# Editing a minibinder against a gamma-butyrobetaine hydroxylase-like protein

The target was a gamma-butyrobetaine hydroxylase-like domain-containing protein from Ferrovibrio sp., possibly represented by a single domain.

Target sequence: MLLAMAAAAVQPDFSGADAPDEIILGDDGRRLELRFPDDAGLAVDADTLRAACRCAWCTKAKVEGAFPGGFSGLRITQIRPIGTYAVNLHFSDGHDRGVFPWSYLRQIAAPGG

The binder was a helical miniprotein of 78 residues.

Starting sequence: GAEAIIEFAKEAEPFDVLLILIHVYGKGEEDVVREVLRYAPEEFFEAVNELLKYPQIFSKAEMYYARRIREILEEILN

Backbone model:
């Protein structure tokens, strides 16, 4: 009878879902730089963000095997916050559907990513 | 709050809205999720039910909150 282990059951959460303190477009829009209260700061290339897009259209394309194998030379052309929860990113290839919750952005920007 | 998500939803695909709500719920703001869902059209509930048939598009954590969102929608409709 392991009552203490059952009582310690953990609900999933999305650590790091808070909005960054600062959002900067670096390298002429080729890099997104984020500063969070609890972190030193994170950076991720526009090409990486575009490849990681999970909007409805990109998700469908990935499931259907129609998503491009890679992206090169992209720039972020616009950043549109969605409250304190997410950001909509527009890319220089014309893709304007990208929606990135902050916890997802942190996962993409993590070392090795 | 909820107002920003409701405004975004006017021109967004249901999956895009659901993804945001999953992350809002996951950070512990169930009250914000419920407020957004109070204004959701019936089409959104239908879309959520359809999306849940494809678990491969969600992580395990995302699937947990997606199912909870479906349950809240059922409460609101009944």
């Amino acid at each position: 009878m392991l009552l203490a282990m059952a009582a310690a059951a953990v609900q999933p959460d999305f650590s790091g879902a808070d909005a960054p303190d600062e959002i900067i477009l670096g390298d002429d829009g080729r890099r997104l730089e984020l500063r969070f209260p609890d972190d030193a700061g994170l950076a991720v290339d526009a090409d990486t963000l575009r490849a990681a897009c999970r909007c409805a259209w990109c998700t469908k394309a990935k499931v259907e095997g129609a998503f491009p194998g890679g992206f090169s030379g992209l720039r972020i052309t616009q950043i549109r916050p969605i409250g304190t929860y997410a950001v909509n990113l527009h890319f220089s290839d014309g893709h304007d559907r990208g929606v990135f919750p902050w916890s997802y952005l942190r996962q993409i920007a993590a070392p090795g990513g | 709050g909820a107002e920003a998500i409701i405004e975004f939803a006017k021109e967004a695909e249901p999956f895009d809205v659901l993804l945001i709500l999953i992350h809002v719920y996951g950070k512990g703001e169930e009250d914000v999720v419920r407020e957004v869902l109070r204004y959701a059209p019936e089409e959104f509930f239908e879309a959520v039910n359809e999306l849940l048939k494809y678990p491969q598009i969600f992580s395990k954590a995302e699937m947990y909150y997606a199912r909870r969102i479906r349950e809240i929608l059922e409460e609101i409709l009944n």

The target's site centred on a largely nonpolar strand surface comprising I82, Y85, V99 and P101. Around it lay loop residues F14, D18, R54 and C55, and helical residues A56, T59 and S103.

Initially, the binder's second helix crossed this site, from F15 against target C55 to K27 against target D18. Its first helix met target I82 and Y85, and its fifth covered target F14.

All structures and binding outcomes here were computed predictions, and none was measured experimentally. Each step edited the template, the best design so far. Edited positions always belong to the binder.

## Step 1: H to T at position 23, V to L at 24, V to I at 32

Together, T23, L24 and I32 were a predicted setback. In helix 2, H23 had touched target F14 and P101 and hydrogen-bonded to target S103; threonine kept only P101. L24 and I32 still met target Y85, but the binder shifted. The edits were discarded.

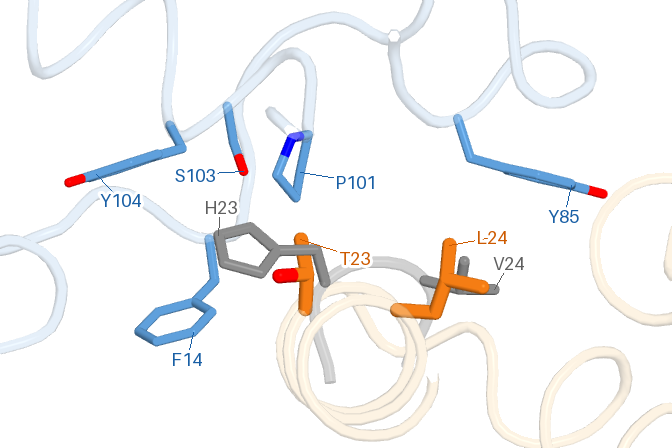
H to T at position 23 and V to L at 24, with old side chains gray, new ones orange, and target residues including F14, Y85 and S103 blue. Only one of the repeated predictions is pictured each time, with dashes for its possible hydrogen bonds; only those that persist from model to model count as bonds in the text.

## Step 2: H to A at position 23, V to L at 24, K to G at 27

With A23, L24 and G27, the modelled interface was plausibly less stable. Alanine could not hydrogen-bond to target S103, and glycine gave up lysine's contacts with target A17, D18 and Y85. Either loss may have mattered, as may the recurring L24. The template stood.

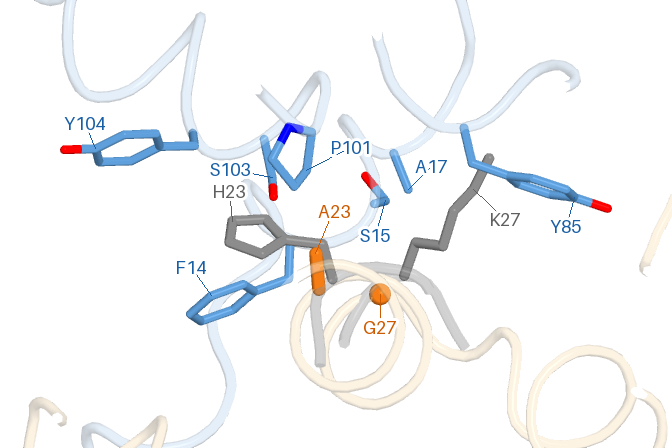
H to A at position 23 and K to G at 27, near target F14, A17, Y85 and S103.

## Step 3: G to L at position 1, E to W at 13, F to R at 58

Relative to the template, L1, W13 and R58 greatly weakened the predicted association and were dropped. Among these loop positions, E13 had rested against target A56 and F58 had grazed target R54. Added bulk or charge repulsion might have interfered, but the variant could not be placed reliably.

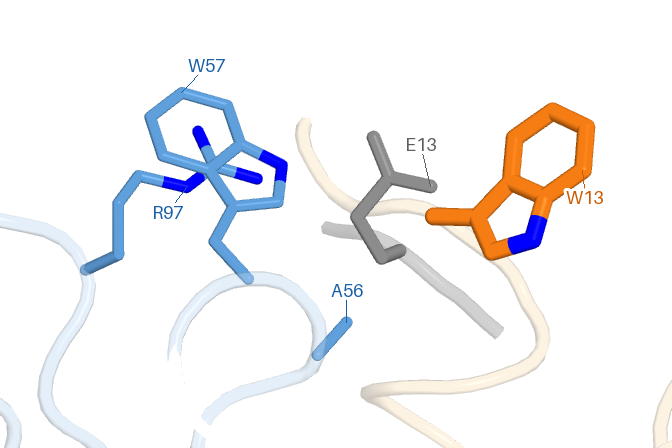
E to W at position 13, laid onto the template's pose, near target A56, W57 and R97.

## Step 4: D to H at position 16, L to I at 19, H to W at 23

The H16, I19 and W23 variant was predicted to bind far worse and was rejected. It replaced the helix 2 side chains that had hydrogen-bonded to target S103 and the backbone of target A56. No dependable binding geometry emerged, leaving the cause unresolved.

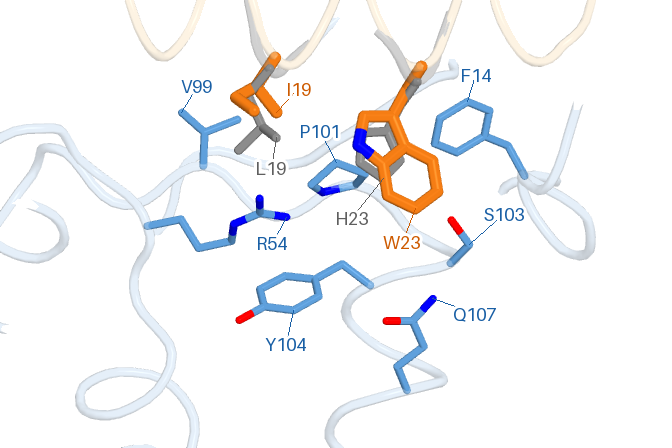
H to W at position 23 and L to I at 19, near target F14, R54, P101 and S103.

## Step 5: F to L at position 8, V to W at 24, K to N at 27

Computed binding with L8, W24 and N27 was far weaker than the template's. F8 had covered target I82 and V99, while V24 and K27 had met target Y85. Tryptophan may have been too large there, although the variant's placement was uncertain. Nothing was carried forward.

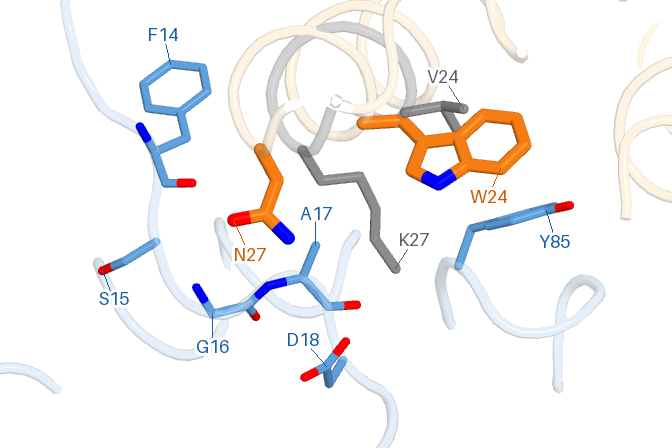
K to N at position 27 and V to W at 24, near target A17, D18 and Y85.

## Step 6: F to V at position 8, K to M at 27, E to L at 62

The prediction judged V8, M27 and L62 inconsequential, and the template stayed. Salt bridges to target D18 and R54 disappeared, as did position 8's contact with target V99. New contacts, including a hydrogen bond from binder H23 to the backbone of target Y85, may have compensated.

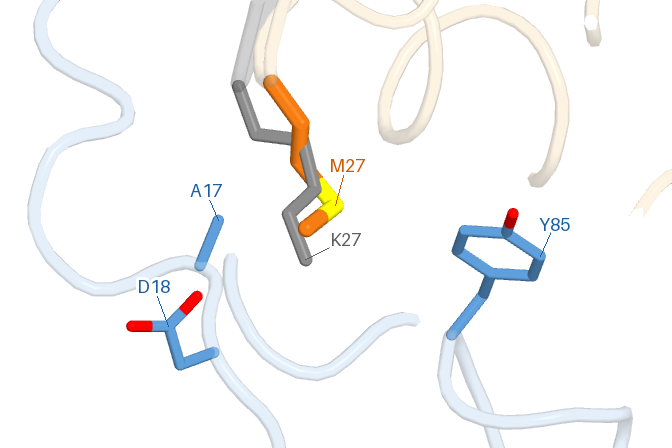
K to M at position 27, near target A17, D18 and Y85.

## Step 7: V to F at position 32

F32 amounted to a predicted setback and was discarded. This helix 3 position still touched target Y85, but binder E29 lost its packing and hydrogen bond with that tyrosine, suggesting that the larger ring crowded its neighbours.

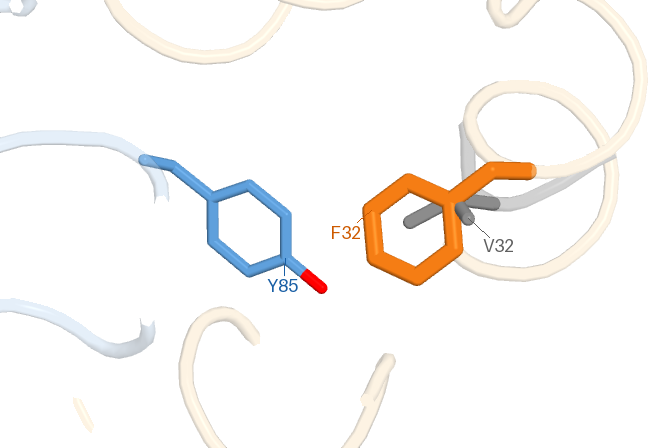
V to F at position 32, beside target Y85.

## Step 8: I to E at position 5

With E5, the modelled interface was plausibly far more stable, and this variant became the template. Like isoleucine, the helix 1 glutamate lay against target Y85. Elsewhere, binder I20, H23 and Y54 gained contacts with target A86, Y104 and T59, respectively. The benefit may have come from this resettling, since the local contact did not explain it.

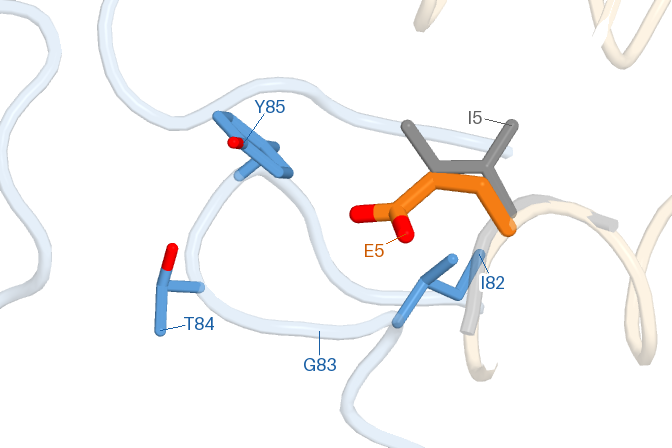
I to E at position 5, near target I82, G83, T84 and Y85.

## Step 9: K to E at position 27

Relative to the template, E27 left the predicted association essentially unaltered and was not adopted. Packing against target A17 and Y85 survived, while the salt bridge to target D18 vanished. That ion pair apparently contributed little, as is common where water competes for charges.

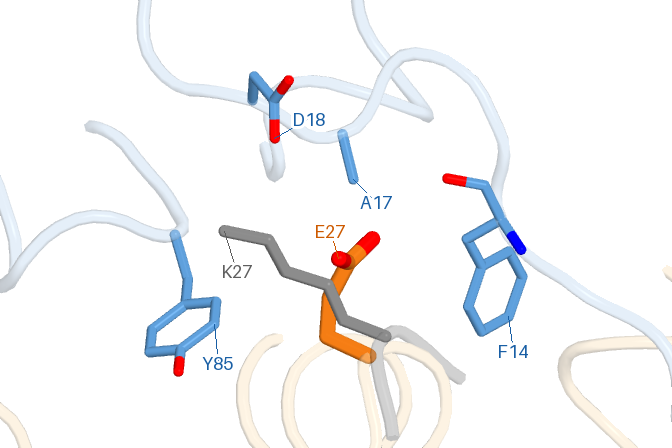
K to E at position 27, near target A17, D18 and Y85.

## Step 10: G to S at position 26, A to E at 61, Y to D at 65

The S26, E61 and D65 variant was expected to bind about as well as the template, which remained. In helix 5, both acidic replacements abandoned contacts with target P12 and F14. Those contacts were perhaps dispensable, or offset by new packing on target Y85, N88 and V99.

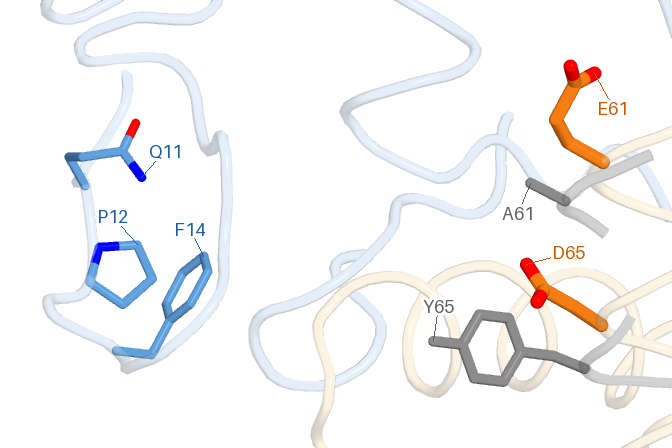
Y to D at position 65 and A to E at 61, near target Q11, P12 and F14.

## Step 11: E to I at position 5, I to T at 20, A to G at 47

Predicted binding with I5, T20 and G47 fell far below the template's, so they were dropped. I20 had nestled against target I82, A86 and V99, a nonpolar patch that the smaller, polar threonine hardly reached. This was a plausible cause, but the step also reversed step 8 and put a flexible glycine into helix 4.

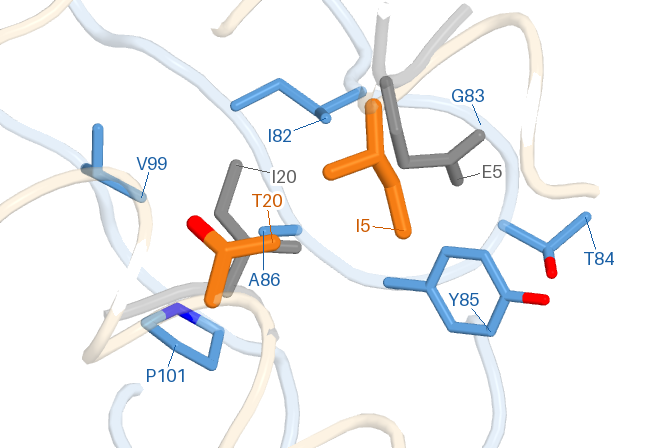
I to T at position 20 and E to I at 5, near target I82, Y85, A86 and V99.

## Step 12: F to L at position 45

The computed verdict on L45 was neutral. Neither side chain at this helix 4 position made lasting contact with the target, and F45 stayed.

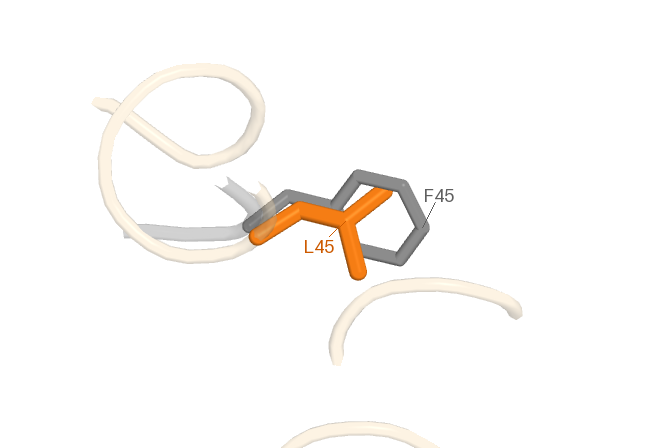
F to L at position 45, with no target residue close enough to draw.

## Step 13: G to S at position 1

S1 was a neutral change in the prediction. The binder's terminus had no persistent target contact before or after, and G1 stayed.

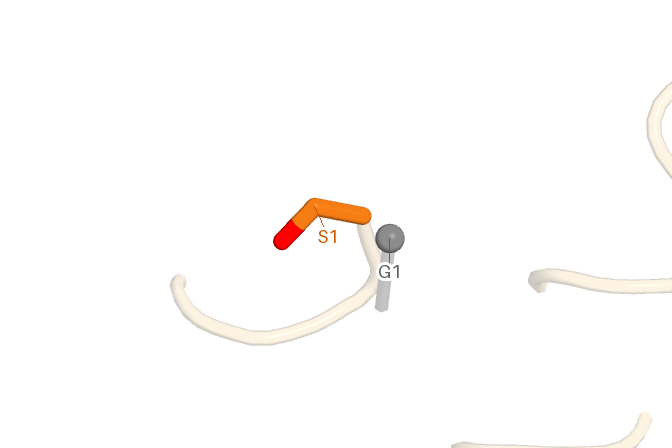
G to S at position 1, with no target residue nearby.

## Step 14: A to Y at position 61

With Y61, the modelled interface was plausibly far less stable. Alanine had fitted against target P12 and F14, whereas tyrosine reached only P12, and the contacts gained in step 8 disappeared. Because glutamate had been tolerated here in step 10, the rigid ring's bulk seemed a likelier cause than losing F14. A61 was retained.

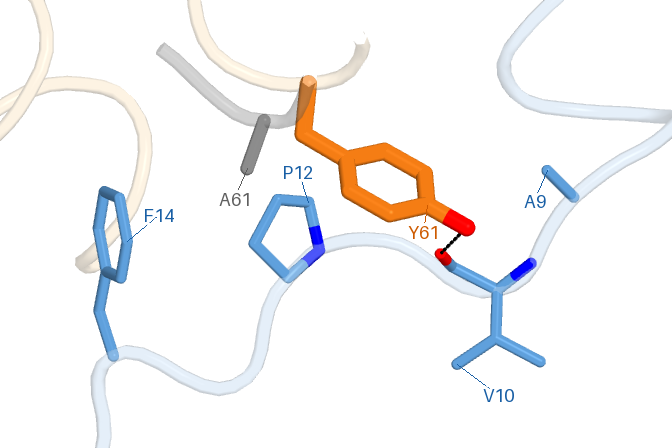
A to Y at position 61, near target V10, P12 and F14.

## Step 15: V to I at position 32

Compared with the template, I32 made no appreciable difference to the predicted association and was not kept. Isoleucine met target Y85 more fully, but binder E29 lost its hydrogen bond to that residue, possibly an even trade.

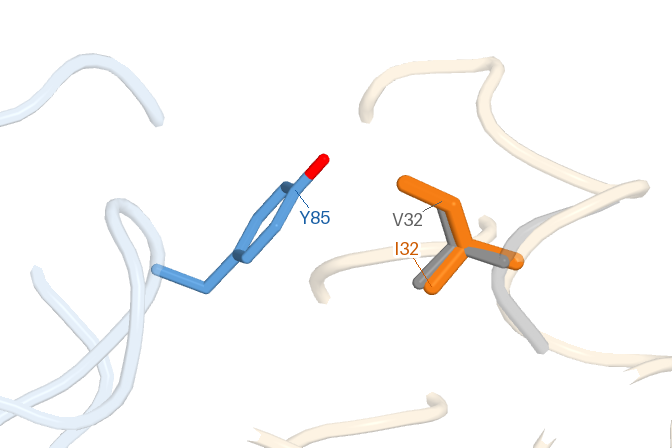
V to I at position 32, beside target Y85.

## Step 16: E to L at position 5, G to K at 26, K to D at 60

The L5, K26 and D60 variant was predicted to bind worse and was set aside. Leucine still touched target Y85, while K26 and D60 found no stable target partner. Binder H23 exchanged packing on target F14 and Y104 for Y85 and S103, but no single edit could be blamed.

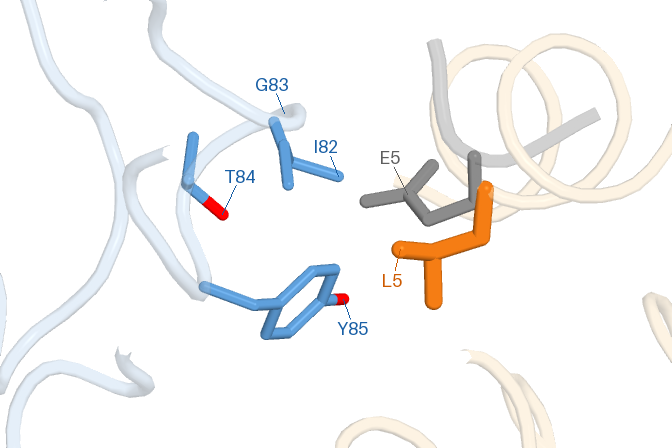
E to L at position 5, near target I82 and Y85.

## Step 17: E to I at position 5, H to S at 23, V to I at 32

Computed binding with I5, S23 and I32 was stronger than the template's, and all three were kept. I5 lay against target Y85, which I32 only brushed. Serine lost histidine's contact with target Y104 but preserved those with F14 and P101 and the hydrogen bond to S103. Its compact hydroxyl side chain may have suited this spot, where threonine and alanine, both tried alongside L24, had kept only P101.

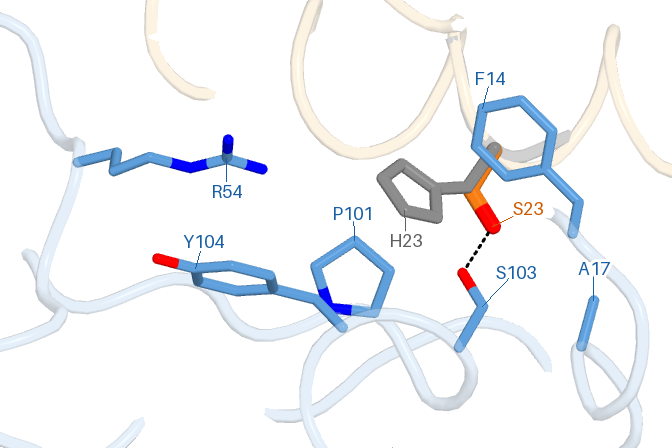
H to S at position 23, near target F14, P101, S103 and Y104.

## The resulting design

Step 17 gave the best design, predicted to bind far better than the start through a confidently modelled interface.

Final sequence: GAEAIIEFAKEAEPFDVLLILISVYGKGEEDIVREVLRYAPEEFFEAVNELLKYPQIFSKAEMYYARRIREILEEILN

Only S23 and I32 differed from the start. Since I32 alone had been neutral, S23 was the likelier contributor, although it was never tested by itself.

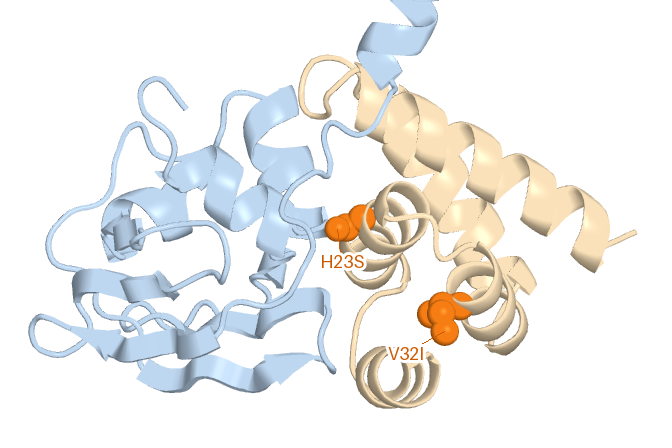
The final complex, with the target pale blue, the binder pale orange and side chains differing from the start as orange spheres.

## What this target wants from a binder

The predictions favored an interface carried by binder helix 2. Nonpolar I20 covered target I82, A86 and V99, supported by F8 from helix 1. Aromatic F15 lay across target C55, A56 and T59, while acidic D16 engaged target R97 and the A56 backbone. Position 23 did best with a side chain that touched target F14 and P101 while hydrogen-bonding to S103, as serine did. These preferences were inferred from contacts and combined edits.

Beside target Y85, binder position 32 accepted valine or isoleucine. Position 5 depended on context: glutamate was strongly favored alongside H23, yet the best design paired isoleucine with S23. The salt bridges from binder K27 and E62 appeared replaceable.

The predictions argued most directly against large aromatic rings at binder positions 32 and 61 and, more tentatively, against tryptophan at 13, 23 or 24 and a small polar residue at 20.